# Fitting a minibinder to a zinc ribbon protein

The surface this binder covered was rich in methionine. It ran from loops near the target's amino terminus across neighboring helices, with charged side chains scattered among the nonpolar ones. The target was a putative zinc ribbon domain-containing protein from Bacteroidota, and the binder was a helical protein of 79 residues. Every complex was modeled and every outcome predicted, with nothing measured.

The target sequence: MKPENFCQSCSMPLDNPEMLGTEKDGSKSNEYCKYCYQNGAFINPNMTLKEMTSVVINQMEKMHIDSKTIDMAVSSLPHLKRWSMKSASL

The starting binder: GEEEERKAEARSRELYERLKKDPDSPEVRAEIDQFAEEETKYLKELVKKGEITEEDKFYLLLRYFGNFFLFLYFHDNFQ

The binder's third helix supplied most of the initial contacts, while its second lay against target Met63, His64 and Asp66. Each design made several swaps in the baseline, meaning the best binder so far.

## The methionine-rich face

The first design changed Glu37 to Lys, Phe58 to Leu, Asn67 to Pro and Phe69 to Ile. Glu37 had hydrogen-bonded to target His64, Phe58 had touched target Met72, Asn67 target Met12 and Met19, and Phe69 the patch around target Met63. With these swaps in place, the target was predicted to be engaged better, and this became the baseline. Pro67 kept both methionines, perhaps suiting them better than a polar amide, and Ile69 still reached target Met63. No single swap could take the credit.

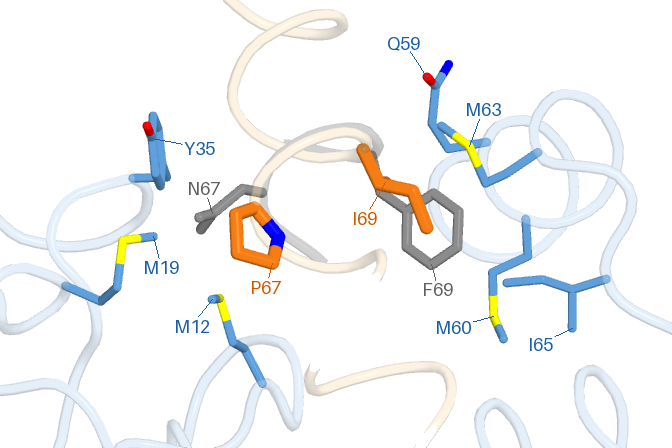
Phe69 to Ile and Asn67 to Pro, with old side chains gray, new ones orange, and target residues including Met12, Met19 and Met63 blue. Only one of the repeated predictions is pictured each time, with dashes for its possible hydrogen bonds; only those that persist from model to model count as bonds in the text.

Next came Ala36 to Leu, Lys44 to Leu, Leu58 to Phe and Tyr73 to Arg, at positions touching target Met63, Asp66, Met72 and Val55, respectively. Put simply, the modeled binder stuck less tightly. Leu44 let go of target Asp66, and Arg73 placed a charge against nonpolar target Val55. Either might have been costly.

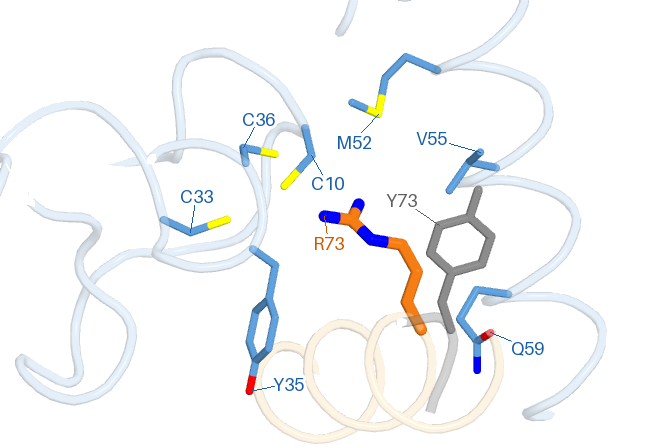
Tyr73 to Arg near target Met52, Val55 and Gln59.

Another design changed Asp33 to Asn, Ala36 to Thr, Tyr59 to Asp and Tyr73 to Gln. Tyr59 had rested on target Pro3 and Pro13 and hydrogen-bonded to target Asp15; the others had met target His64, Met63 and Val55. Upon these swaps, the complex was predicted to form far less readily. Asp59 hardly reached the loops, and its negative charge probably suited the neighborhood of target Asp15 poorly.

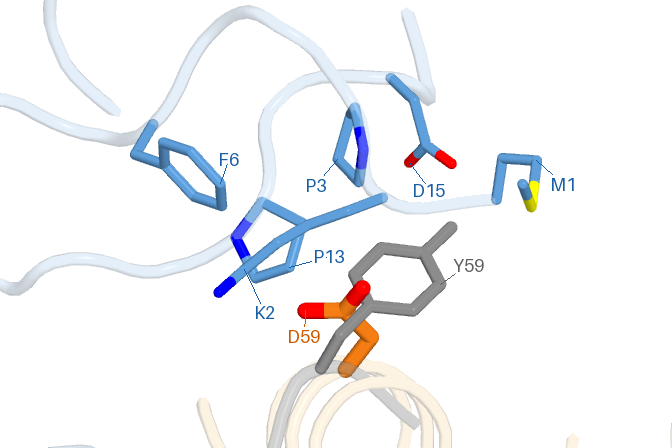
Tyr59 to Asp with target Pro3, Phe6, Pro13 and Asp15.

## The loops around target Met12 and Tyr35

Leu70 lay against target Cys10, Met12 and Tyr35. Leu70 to Phe came with Asp33 to Glu, Ala36 to Lys and Lys37 to Arg, beside target Met63 and His64. Against the baseline, this was predicted to be a far poorer binder. Phe70 lost target Met12, and the second helix lost its hold on target His64 and Asp66, suggesting that the bulkier side chains fitted badly.

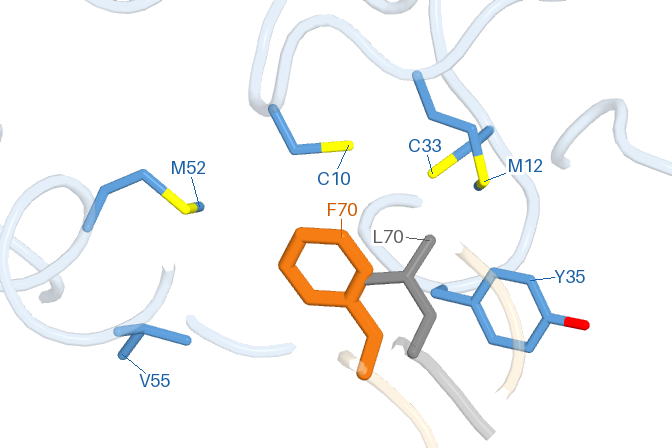
Leu70 to Phe beside target Cys10, Met12 and Tyr35.

Then came Ala36 to Val, Asp56 to Asn and Leu62 to Met. Ala36 had touched target Met63, Asp56 had formed a salt bridge with target Lys2, and Leu62 had leaned on target Pro13. With these in place, predicted engagement was far worse. Val36 and Met62 kept their partners, but the salt bridge and some second-helix contacts vanished, which may have contributed.

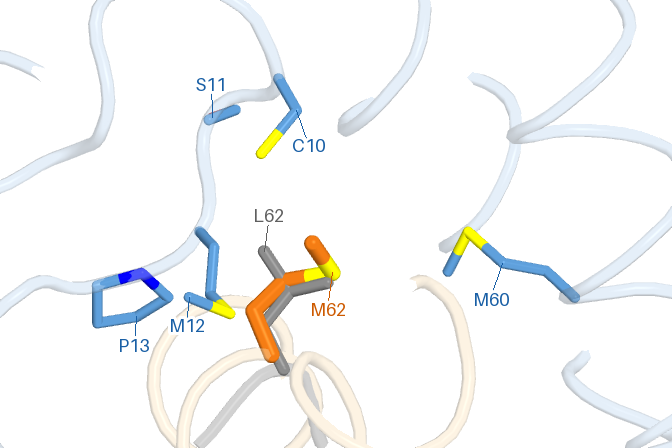
Leu62 to Met near target Met12 and Pro13.

The next swaps were Asp33 to Leu, Gly66 to Met and Leu70 to Met. Asp33 had touched target His64, Gly66 had only grazed target Met12, and Leu70 had rested against it. Put simply, the binder was predicted to stick more tightly, and all three were kept. Met66 joined Met70 on target Cys10 and Met12, while Leu33 found target Met63. Flexible nonpolar chains plausibly filled space that glycine had left empty.

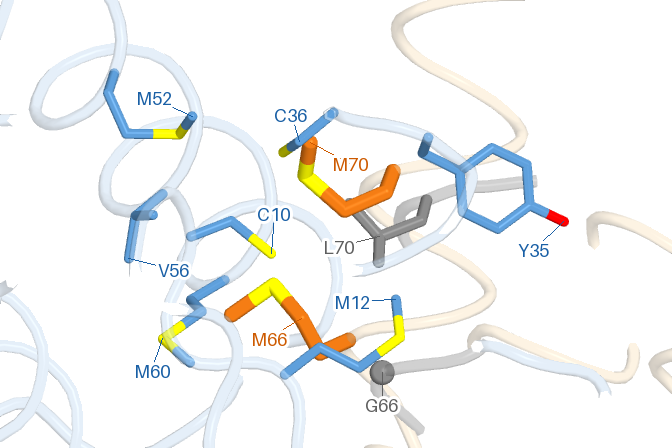
Leu70 to Met and Gly66 to Met among target Cys10, Met12, Tyr35 and Met52.

Tyr16 to Leu, Leu60 to Trp, Leu62 to Thr and Phe74 to Leu followed. Tyr16 and Phe74 had contacted target Tyr35, Leu62 target Pro13, and Leu60 nothing steadily. Upon these swaps, the modeled complex formed about as readily, so the baseline stood. Leu16 and Thr62 made only faint contact, perhaps offset by Trp60 reaching target Met1 and Leu74 reaching target Ile43.

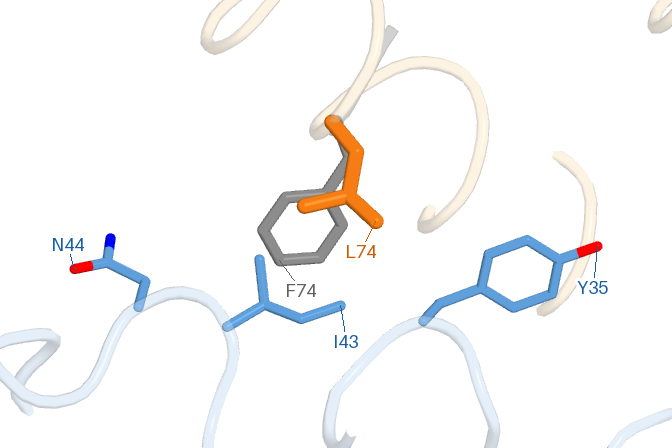
Phe74 to Leu with target Tyr35, Ile43 and Asn44.

Another design combined Leu33 to Glu, Tyr59 to Asn and Phe78 to Asn. Leu33 had touched target Met63, Tyr59 the target's amino-terminal loops, and Phe78 had no steady partner. Against the baseline, predicted binding was essentially unchanged, and the swaps were dropped. None of the new residues made firm contact, so the contacts did not explain this tolerance. The earlier trouble with Asp59 apparently involved more than losing a ring.

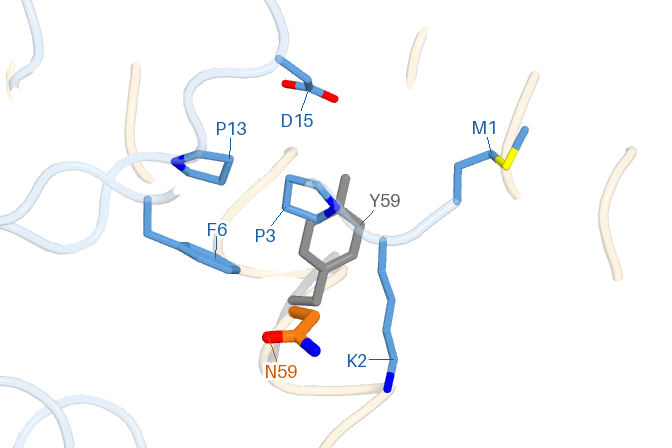
Tyr59 to Asn near target Phe6, Pro13 and Asp15.

Next were Tyr16 to Trp, Leu33 to Ile and Phe74 to Trp. Tyr16 had hydrogen-bonded to target Tyr35, Phe74 had lain against it, and Leu33 against target Met63. With these in place, the target was predicted to be engaged better, giving a new baseline. Trp16 lost the hydrogen bond but stayed on target Met19, Ile33 added target Lys62, and Trp74 moved to target Ile43. A better nonpolar fit may have outweighed the lost bond.

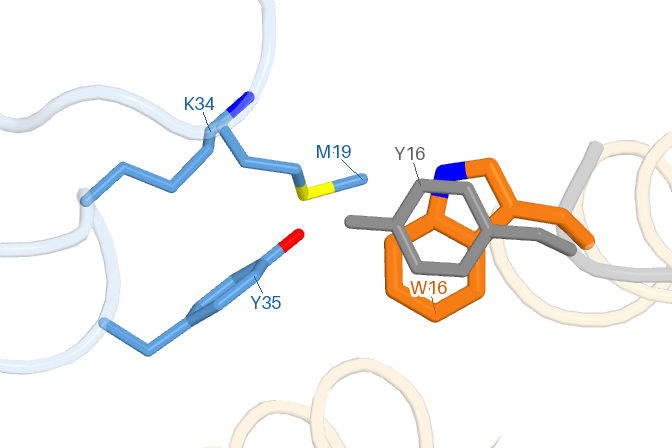
Tyr16 to Trp beside target Met19, Lys34 and Tyr35.

## Along the binder's third helix

One design changed Tyr59 to Met, Leu62 to Ser and Phe65 to Asp. The first two had shared target Pro13, and Phe65 had covered target Met63. Put simply, the modeled binder stuck far less tightly. It also sat differently, with Ser62 on target Phe6 and no lasting partner for Met59 or Asp65. Since positions 59 and 62 had each tolerated a polar swap, the charge at 65 was a reasonable suspect.

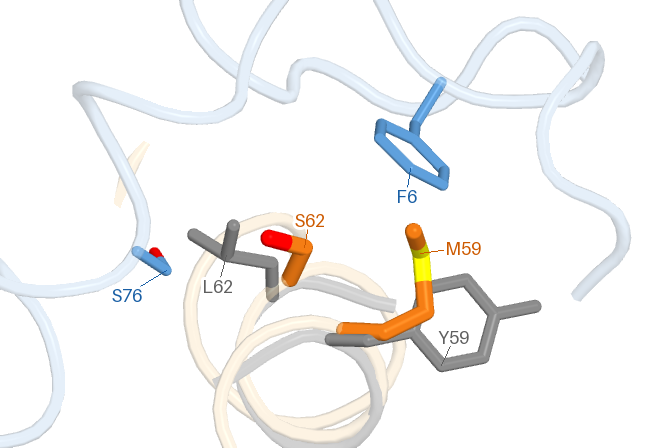
Tyr59 to Met and Leu62 to Ser with target Phe6 and Ser76, the old binder overlaid on the new pose.

Then came Ala36 to Phe, Leu58 to Ile, Leu61 to Asn and Phe71 to Trp, at positions touching target Met63, Met72, Thr69 and Tyr35, respectively. Upon these swaps, the complex was predicted to form less readily. The binder shifted, bringing Ile58 and Asn61 to target Ser76. New hydrogen bonds from Asn61 apparently could not repay the loss of the original fit.

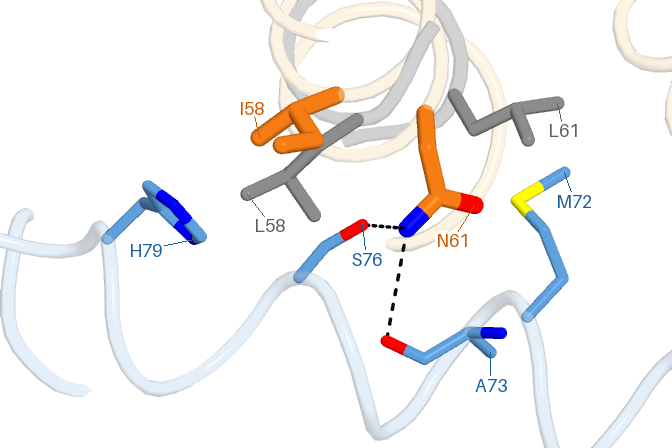
Leu61 to Asn and Leu58 to Ile with target Met72, Ala73, Ser76 and His79, the old binder overlaid on the new pose.

Trp16 to Leu, Phe65 to Leu and Phe71 to Leu replaced rings lying on target Met19, Met63 and Tyr35. Against the baseline, this was predicted to leave a poorer binder. Each leucine kept its partner but probably buried less surface, and the binder's Glu17 and Lys20 now approached like charges on the target.

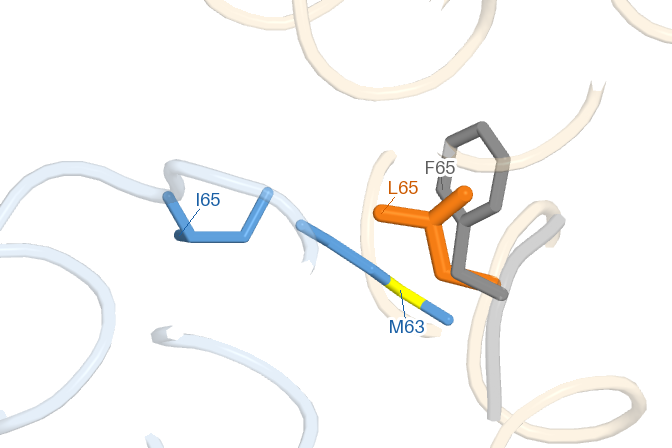
Phe65 to Leu beside target Met63 and Ile65.

The next design changed Ala36 to Gly, Arg63 to Tyr and Ile69 to Gln. The binder's Arg63 had formed a salt bridge with target Asp15, and the other two had touched target Met63. With these in place, predicted engagement was far worse. The bridge disappeared, Gly36 scarcely reached the target, and Gln69 set a polar amide against methionines. Each was a plausible cost.

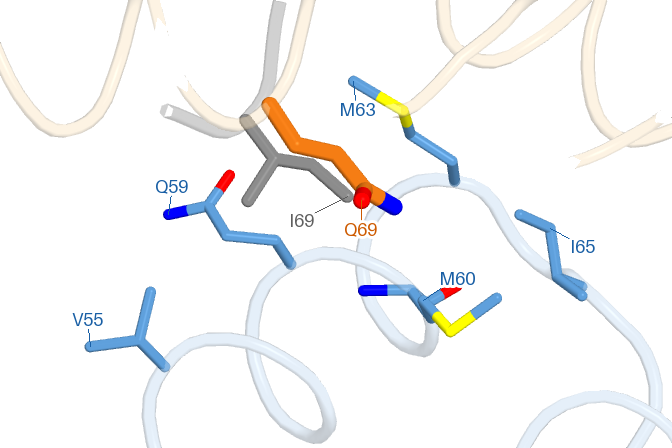
Ile69 to Gln among target Gln59, Met60 and Met63.

Leu58 to Tyr, Phe71 to Leu and Tyr73 to Trp altered residues resting on target Met72, Tyr35 and Met47, respectively. Put simply, the modeled binder stuck much as before, and the baseline stayed. Tyr58 gained a hydrogen bond to target Ser76 and Trp73 reached target Asn44, but losses elsewhere, including the salt bridge to target Lys2, may have canceled these gains.

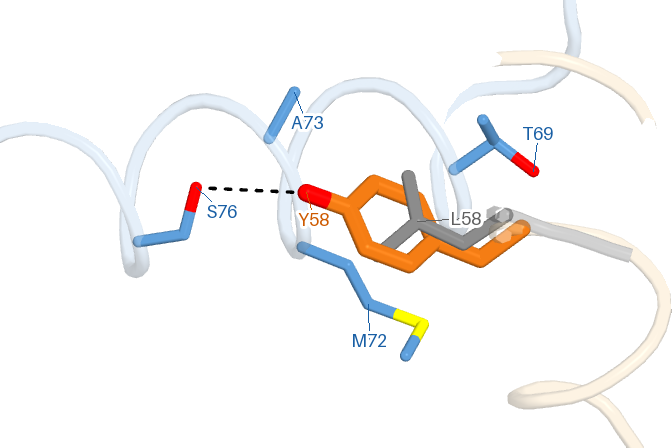
Leu58 to Tyr with target Thr69, Met72, Ala73 and Ser76.

## Around target Asp15 and Asp66

Another design changed Glu54 to Gln, Arg63 to Thr and Pro67 to Tyr. Glu54 had sat near the like charge of target Asp66, Arg63 had paired with target Asp15, and Pro67 had touched target Met12 and Met19. Upon these swaps, the modeled complex formed far less readily. Tyr67 hydrogen-bonded to target Asp15, but that aspartate lost both its salt bridge and its bond to binder Tyr59, probably a poor exchange.

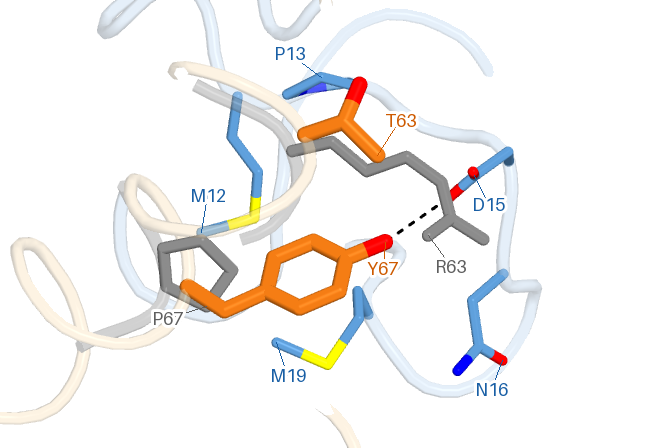
Pro67 to Tyr and Arg63 to Thr near target Met12, Asp15 and Met19.

Glu54 to Phe, Leu61 to Glu and Phe71 to His followed, at positions touching target Lys68, Thr69 and Tyr35. Against the baseline, this was predicted to be a far poorer binder. Glu61 and His71 both made hydrogen bonds, but Glu61 also brought negative charge close to target Asp66. Repulsion, and the cost of stripping water from a carboxylate, likely outweighed those bonds.

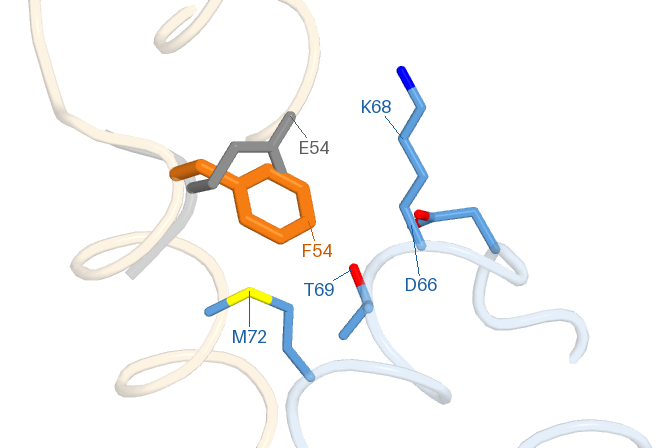
Glu54 to Phe beside target Asp66, Lys68, Thr69 and Met72.

## The target helix from Met52 to Met63

Next came Trp16 to Tyr, Val28 to Leu and Ile69 to Phe. Trp16 had touched target Met19, Ile69 target Gln59 and Met63, and Val28 nothing steadily. With these in place, predicted engagement was about the same, and the baseline held. Tyr16 regained its bond to target Tyr35 and Phe69 added target Met60 and Ile65, while other contacts slipped. Either nonpolar side chain seemed acceptable at 69.

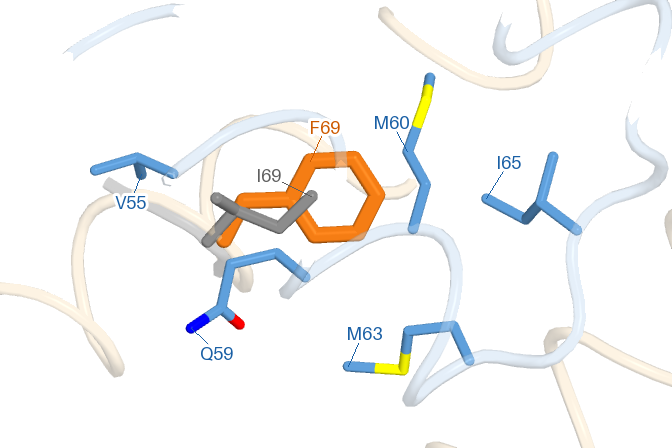
Ile69 to Phe among target Gln59, Met60, Met63 and Ile65.

Trp16 to Tyr was also combined with Ile33 to Asp and Met70 to Phe. Trp16 had lain on target Met19, Ile33 on target Lys62 and Met63, and Met70 among target Cys10, Met12, Tyr35 and Met52. Put simply, the binder was predicted to stick less tightly. Phe70 kept those partners and added target Val55, whereas Asp33 nearly lost contact. That loss, or the rigid ring at 70, may have been responsible.

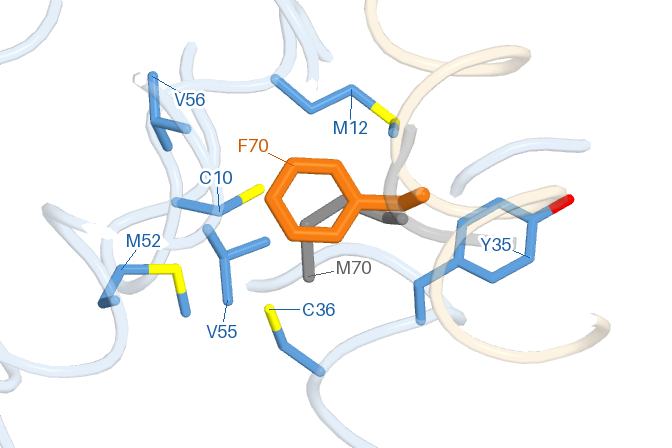
Met70 to Phe with target Cys10, Met12, Tyr35, Met52 and Val55.

## The whole interface

The best design overall was the ninth, predicted to bind far better than the start. It carried Trp16, Ile33, Lys37, Leu58, Met66, Pro67, Ile69, Met70 and Trp74.

Its sequence: GEEEERKAEARSRELWERLKKDPDSPEVRAEIIQFAKEETKYLKELVKKGEITEEDKLYLLLRYFMPFIMFLYWHDNFQ

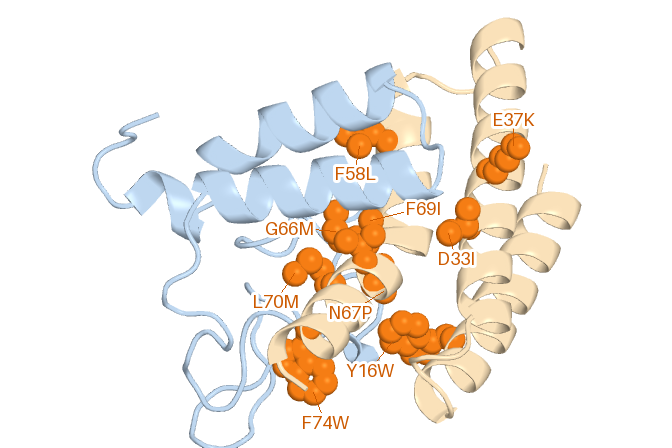
The final complex, with the target pale blue, the binder pale orange, and side chains that differ from the start as orange spheres.

Because swaps always came in groups, the lessons for single positions remained inferences. The predictions favored a nonpolar center on the binder: flexible Met66 and Met70 over target Cys10 and Met12, Pro67 beside them, and Ile33, Phe65 and Ile69 around target Met63. Aromatic rings at 16, 71, 73 and 74 extended that surface. Complementary charges flanked it, with Arg63 facing target Asp15, Asp56 facing target Lys2, and Lys57, which was never varied, facing target Asp66. Tyr59, though well connected, could give way to asparagine.

Predicted binding fell in every design that replaced the binder's Ala36 or Arg63, put phenylalanine at 70, or placed a polar side chain at 61, 65 or 69. Extra hydrogen bonds did not rescue such designs. What the predictions favored was close nonpolar coverage of the target's methionines, with the surrounding salt bridges preserved.